# Mutations at the interface of a minibinder and a YbaB/EbfC protein

A binder at this site had to cover hydrophobic side chains on several helices while accommodating the charged and polar groups around them. The target was a YbaB/EbfC family nucleoid-associated protein from Micromonosporaceae, and the binder was a helical miniprotein of 78 residues.

Target sequence: MATATDAMSDRIQELRVTVADGNGLVEVTIDSVGALVDLRLGQRVQRVAPDVVARTIMTTIALAKRQLADHAQEIIGDTLGTDSPAARAIAERVGQQLRDADPAAGDQGEQYGR

Starting binder sequence: NPRLEMLIFLARLIKPGFEDLAREARRAGLDEVVRKGEEAFRELEEAVERRDQEEISRAFDRFLERLKEISRALEAAA

Predicted structure:
Amino acid sequence: MATATDAMSDRIQELRVTVADGNGLVEVTIDSVGALVDLRLGQRVQRVAPDVVARTIMTTIALAKRQLADHAQEIIGDTLGTDSPAARAIAERVGQQLRDADPAAGDQGEQYGR
Amino acid sequence: NPRLEMLIFLARLIKPGFEDLAREARRAGLDEVVRKGEEAFRELEEAVERRDQEEISRAFDRFLERLKEISRALEAAA
């Protein structure tokens, strides 16, 4: 018998996130565990320093992971019940844990890049 | 087994949020409903140790029902 837990797990496993940087340099796609499954570079990368391209890739991945955490938080909250304040608090804590587990998603990757 | 690993990941992920909720509910005097939730979570953890996918799913669903009971009790106490 399918459970609410099985449905939640399946929805999360199916997540894919695609994010582009704001400058037309990079587009990344990650899967549900945060693995990079597609990376596209626009022609404009030829006009910027390699360091800028590398930082842009890393920050775009971090943004994608933040969006992945937001989507997972939403699915978990839906499963627990959106009318429940306790469920929303748990889902919010889960989202924060996912964002904190990836320091690049939490802005720590930028402290070394200028 | 990606399904099993995702269920184990979710069980571990939800634990700190549940612990926060349990502390809040105990401060509100709701010890019995919290005890039932903690018992359900222990059963989930035992299923995770056994790495039995179907057992984890069933235990997780029972735990979710206990969370709903705690939430209703907190609303009634507010």

All structures, and all judgments of whether binding rose, fell or held steady, were computed rather than measured. Each design added two binder mutations to the incumbent, the best design up to that point, and was compared with it.

## Leucine 7 to histidine and glycine 17 to glutamate

These helix 1 mutations gave a large predicted loss, and the starting design remained the incumbent. Both original residues had only grazed the target, whereas His7 hydrogen-bonded to target Asp6 and Ser9, and Glu17 formed a salt bridge with target Arg93. However, binder Leu13 and Pro16 lost contacts with target Gln97, and binder Phe60 left target Met8. The new polar interactions may have come at the expense of overall fit.

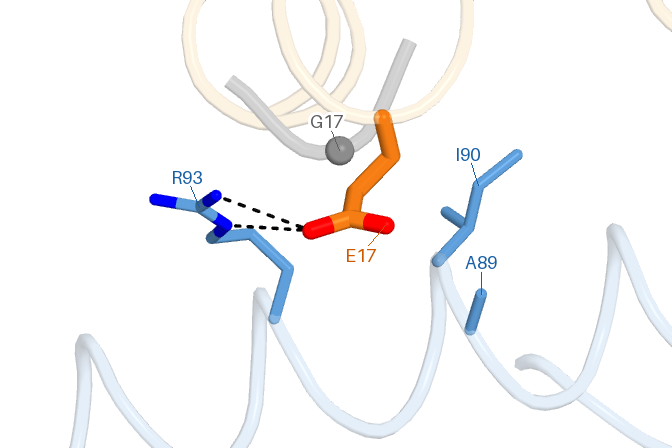
Glycine 17 to glutamate beside target Ala89, Ile90 and Arg93, with the old residue gray, the new one orange and the target blue. In every panel, a dashed line is a polar contact in that particular model; a bond that most other predictions lack is treated as absent in the text.

## Arginine 3 to glutamine and serine 71 to valine

Predicted binding was essentially unchanged, so neither mutation was kept. Gln3 gave up the salt bridge to target Asp10. In helix 3, Val71 exchanged a hydrogen bond to target Ser84 for packing against target Ala86, which may have offset the missing polar contacts.

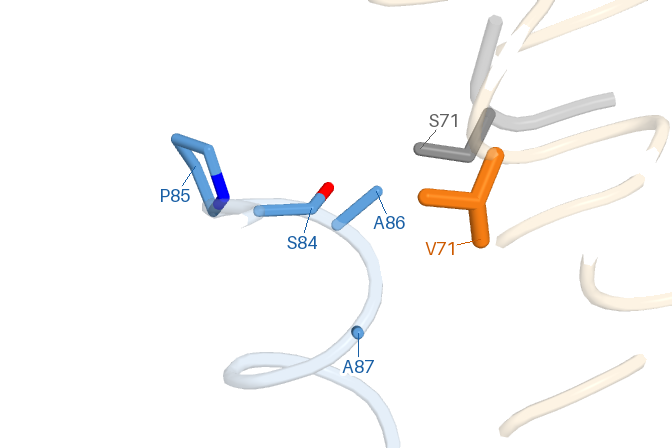
Serine 71 to valine beside target Ser84, Pro85, Ala86 and Ala87.

## Arginine 3 to glutamine and glutamate 75 to tyrosine

This design brought neither a predicted gain nor a loss, and the incumbent stood. The bridge to target Asp10 disappeared again, and Tyr75 found no stable partner where glutamate had rested on target Pro85. Neither original contact seemed essential.

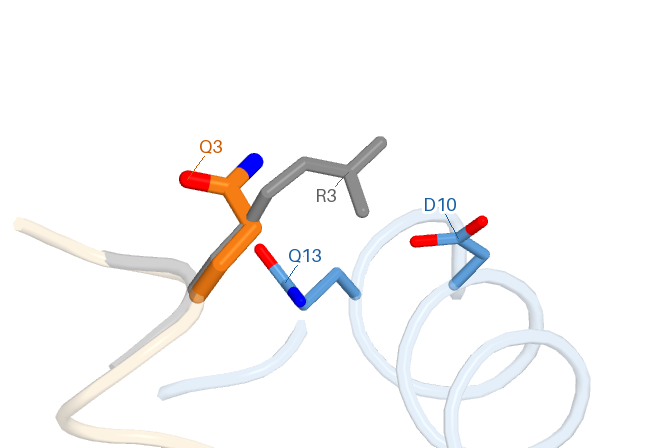
Arginine 3 to glutamine near target Asp10 and Gln13.

## Proline 16 to methionine and leucine 67 to tryptophan

A large predicted loss ruled out this pair. Met16 still lay against target Gln97, and Trp67 reached target Leu80 as well as Ile90. Binder Ile14 lost its own contact with Ile90, however, and hydrogen bonds to target Gln97 and Ser84 vanished. The bulky indole may have displaced its neighbors, although removing proline could also have reshaped helix 1.

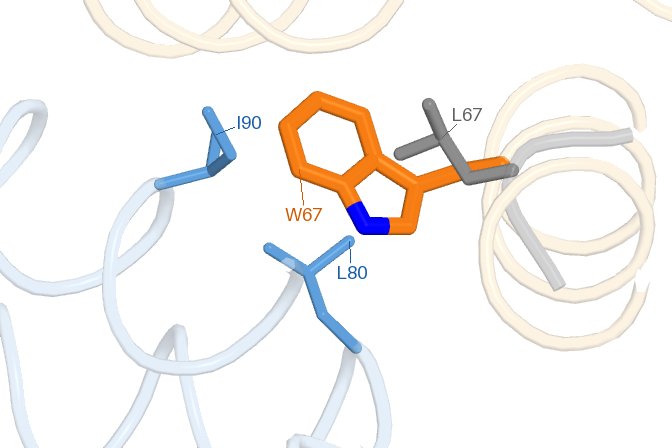
Leucine 67 to tryptophan beside target Leu80 and Ile90.

## Arginine 3 to valine and phenylalanine 9 to leucine

The result was a large predicted loss, and both mutations were discarded. Arg3 had paired with target Asp10, and Phe9 had covered target Leu98. The mutant could not be placed reliably on the target, so contacts could not explain the outcome.

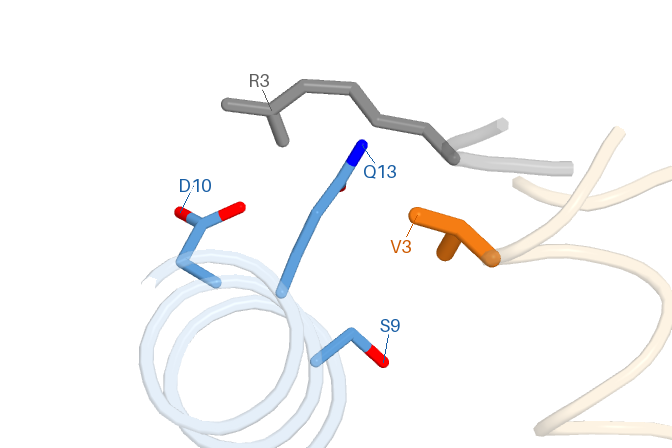
Arginine 3 to valine, with target Ser9, Asp10 and Gln13.

## Phenylalanine 9 to arginine and isoleucine 14 to phenylalanine

These mutations produced a predicted gain, and the design became the incumbent. Ile14 had packed only against target Ile90, whereas Phe14 spanned target Met8, Ile76 and Ile90. Arg9 surrendered most of the contact with target Leu98. Fuller coverage of a hydrophobic patch by the new ring was the likelier cause, although neither mutation was tested alone.

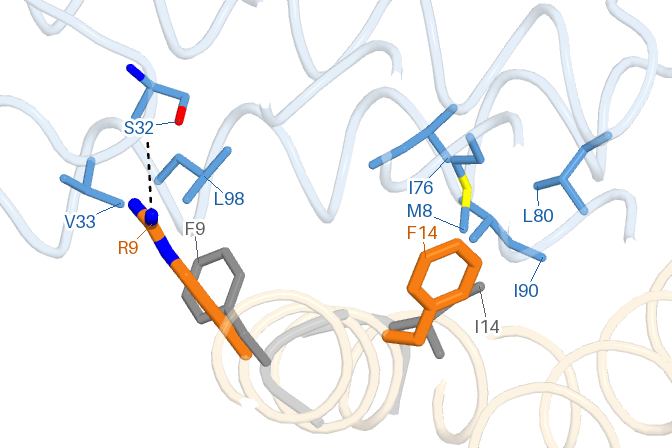
Isoleucine 14 to phenylalanine and phenylalanine 9 to arginine, with target residues including Met8, Ile76, Ile90 and Leu98.

## Leucine 7 to phenylalanine and serine 57 to threonine

The pair was rejected after a predicted loss. Phe7 packed more closely than leucine against target Thr5 and Ser9. In helix 3, Ser57 had hydrogen-bonded to target Thr3 and Asp6, but Thr57 merely rested against Thr3 and Thr5, and binder Asp61 lost its bond to the backbone of target Ala4. The added methyl group may have disturbed this polar network.

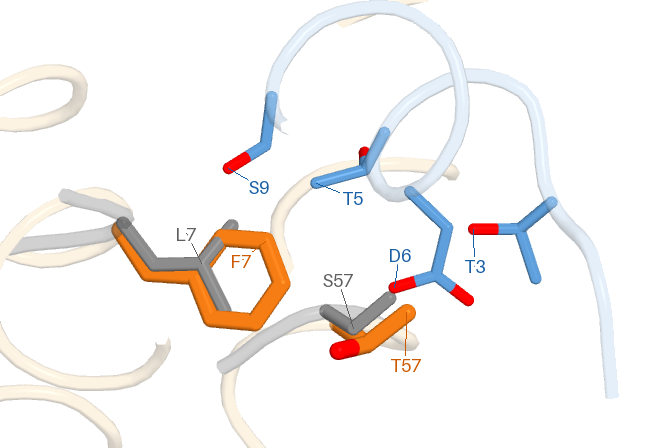
Serine 57 to threonine and leucine 7 to phenylalanine near target Thr3, Thr5, Asp6 and Ser9.

## Methionine 6 to isoleucine and leucine 13 to phenylalanine

Predicted binding held steady, and the incumbent was retained. Ile6 kept target Ser9 and Ile12 but no longer reached Gln13, while Phe13 kept target Val94 and Leu98 but left Gln97. Both preserved their hydrophobic partners, which may explain the tolerance.

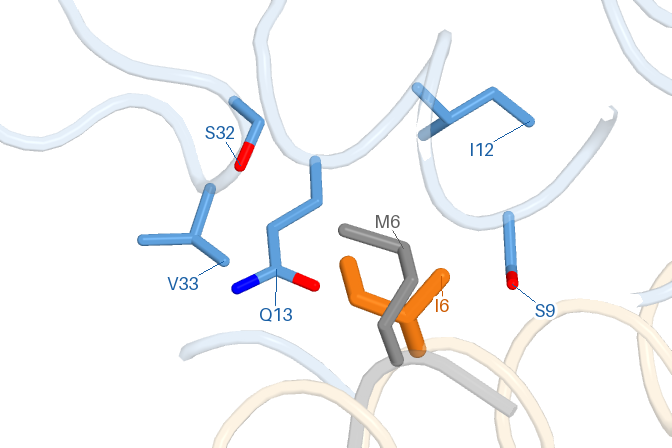
Methionine 6 to isoleucine, with target residues including Ser9, Ile12 and Gln13.

## Proline 16 to serine and phenylalanine 60 to leucine

This design showed a predicted loss and was set aside. Pro16 had packed against target Arg93 and Gln97, whereas serine only brushed Arg93. Leu60 retained target Thr5 but missed Met8, which the larger ring had reached. Reduced packing at either position could have been responsible.

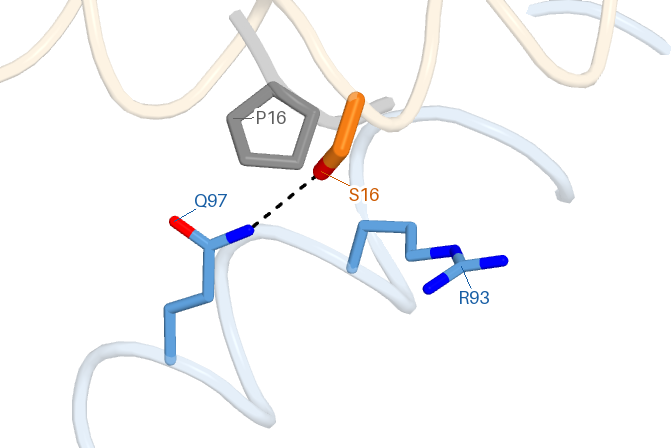
Proline 16 to serine beside target Arg93 and Gln97.

## Aspartate 61 to leucine and leucine 74 to valine

The predicted loss was large, leaving the incumbent in place. Asp61 had hydrogen-bonded to the backbone of target Ala4 and Thr5 and to the Thr5 side chain. Leu61 kept only a bond made through its own backbone. Because neither residue at binder position 74 made steady contact, the likely cause was removal of the carboxylate, a group well suited to the exposed amides at the start of a helix.

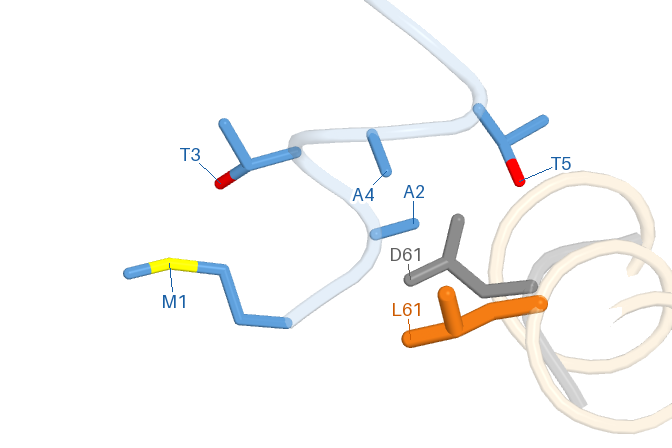
Aspartate 61 to leucine beside target Met1 through Thr5.

## Leucine 7 to phenylalanine and lysine 68 to methionine

No appreciable change was predicted, and the pair was dropped. Phe7 again met target Thr5 and Ser9, while Met68 added target Ala87 to lysine's contact with Leu80. Binder Leu10 lost target Ile12, perhaps canceling any benefit. The tolerance of Phe7 here suggested that Thr57 had caused the earlier loss.

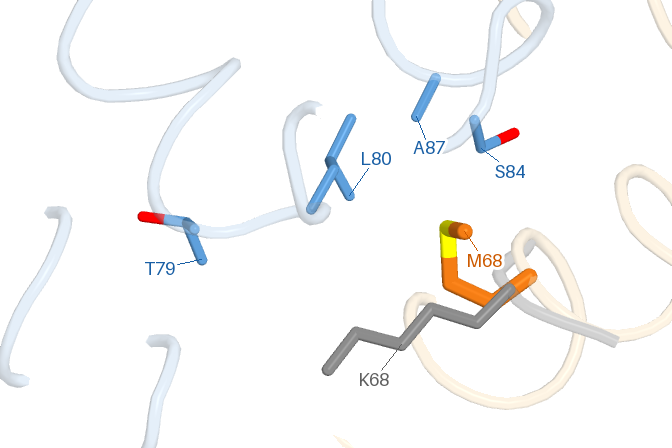
Lysine 68 to methionine near target Thr79, Leu80, Ser84 and Ala87.

## Arginine 12 to histidine and aspartate 20 to asparagine

The prediction was level with the incumbent, which stayed. His12, like arginine, only skimmed target Gln97. Neutral Asn20 lost the salt bridge to target Arg93, suggesting that this ion pair contributed little, as is common where water competes for the charges.

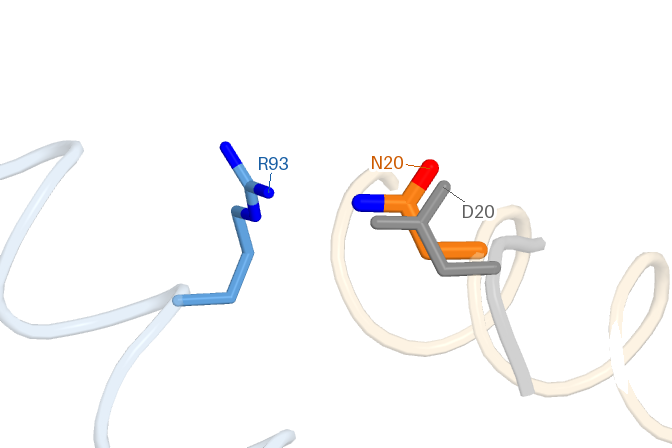
Aspartate 20 to asparagine beside target Arg93.

## Arginine 12 to valine and lysine 68 to arginine

A predicted gain made this design the incumbent. Where Lys68 had leaned on target Leu80, Arg68 hydrogen-bonded to the backbone of target Thr79. Val12 had no stable target contact. Elsewhere, binder Leu21 gained target Pro85 and Ala89, and binder Leu64 gained target Ala4. The new bond or the closer seating could have helped, and the two mutations were not separated.

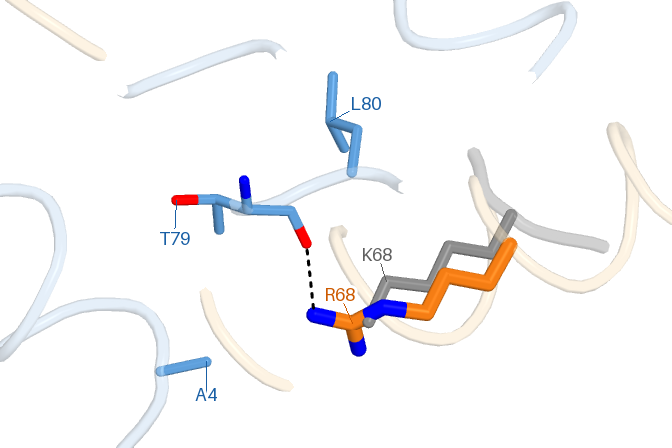
Lysine 68 to arginine near target Ala4, Thr79 and Leu80.

## Phenylalanine 18 to tyrosine and glutamate 75 to arginine

These mutations were predicted to be neutral and were not adopted. Tyr18, like phenylalanine, hardly reached target Ile90. Arg75 kept target Pro85 and added a hydrogen bond to the backbone of target Asp83, possibly too exposed to matter.

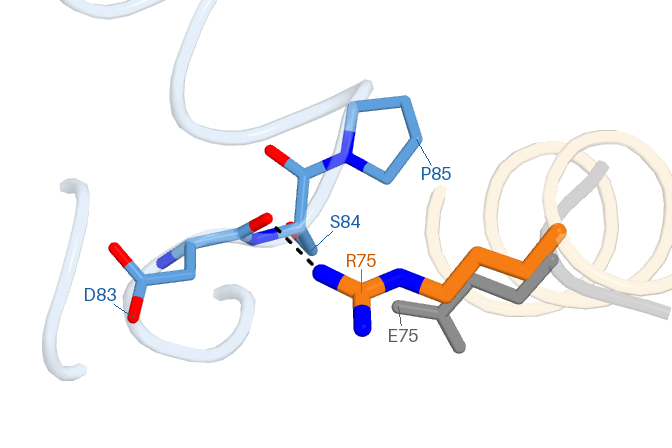
Glutamate 75 to arginine beside target Asp83, Ser84 and Pro85.

## Proline 2 to asparagine and phenylalanine 60 to tyrosine

A predicted loss followed, and the incumbent remained. Asn2 preserved the backbone hydrogen bond to target Gln13, but Tyr60 lost target Met8, as Leu60 had. The added hydroxyl may have kept the ring from settling against that nonpolar side chain.

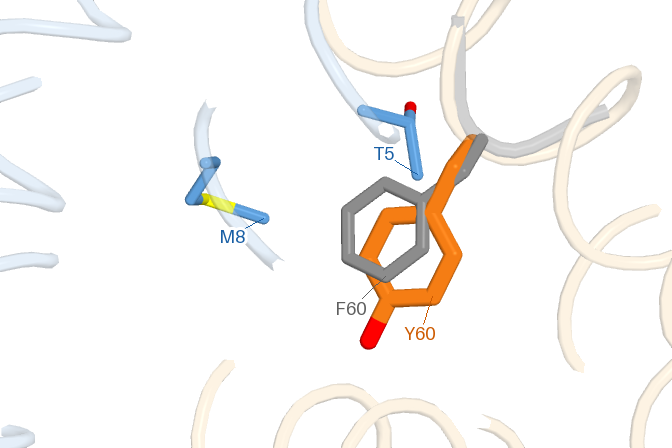
Phenylalanine 60 to tyrosine beside target Thr5 and Met8.

## Proline 2 to serine and arginine 68 to lysine

Predicted binding scarcely moved, so Pro2 and Arg68 were retained. Ser2 added a side-chain hydrogen bond to target Gln13, while Lys68 traded the bond to target Thr79 for packing against Leu80. Either serine compensated, or arginine was not the main source of the earlier gain.

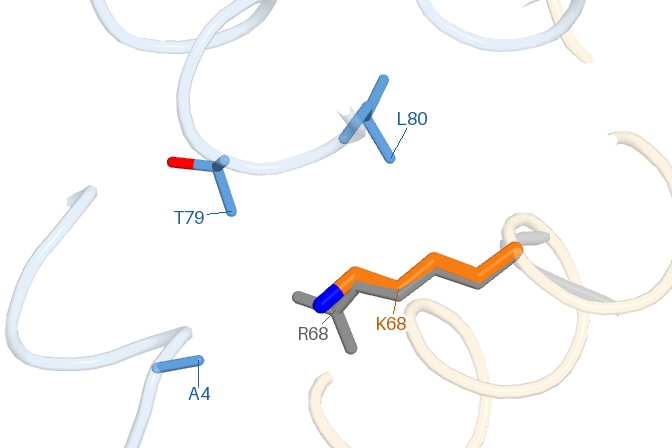
Arginine 68 to lysine near target Ala4, Thr79 and Leu80.

## Aspartate 61 to leucine and leucine 64 to histidine

This design suffered a large predicted loss and was rejected. Leu61 touched target Thr3 but made none of aspartate's hydrogen bonds. His64 left target Ala4, reached Leu80 and bonded to the Thr79 backbone, while binder Phe60 lost target Met8. A second large loss with Leu61 strengthened the inference that the carboxylate mattered.

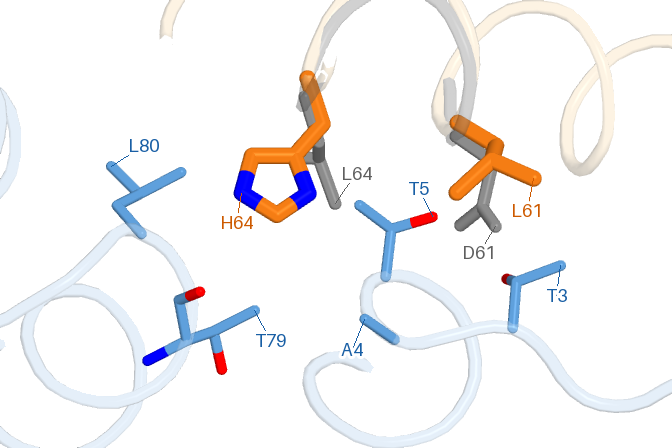
Leucine 64 to histidine and aspartate 61 to leucine near target Thr3, Ala4, Thr5, Thr79 and Leu80.

## The final design and the preferences of the site

The best design combined phenylalanine 9 to arginine, arginine 12 to valine, isoleucine 14 to phenylalanine and lysine 68 to arginine. It showed a large predicted gain over the start, with a confidently modeled interface.

Final binder sequence: NPRLEMLIRLAVLFKPGFEDLAREARRAGLDEVVRKGEEAFRELEEAVERRDQEEISRAFDRFLERLREISRALEAAA

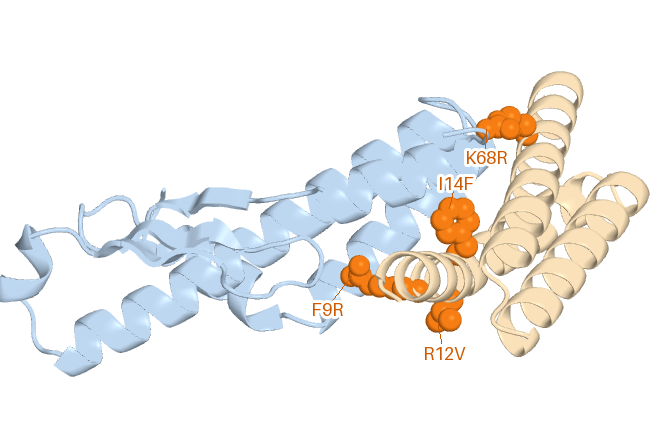
The final complex, with the target pale blue, the binder pale orange and the mutated side chains as orange spheres.

The predictions favored a hydrophobic center, with binder Phe14 across target Met8, Ile76 and Ile90, and binder Phe60 also against Met8. Nonpolar side chains at binder positions 6, 10, 13, 21, 64 and 67 extended this surface. Beside it, they favored small polar residues, binder Asp61 and Ser57, bonded to the start of the target's first helix. Position 68 accepted arginine, lysine or methionine, and the salt bridges from binder positions 3 and 20 appeared dispensable.

With the caveat that mutations came in pairs, the predictions argued most strongly against leucine at binder position 61. They also disfavored replacing Phe60 or Pro16, threonine at 57, tryptophan at 67, and His7 together with Glu17. Added contacts seldom brought a predicted gain when existing packing or hydrogen bonds were disturbed.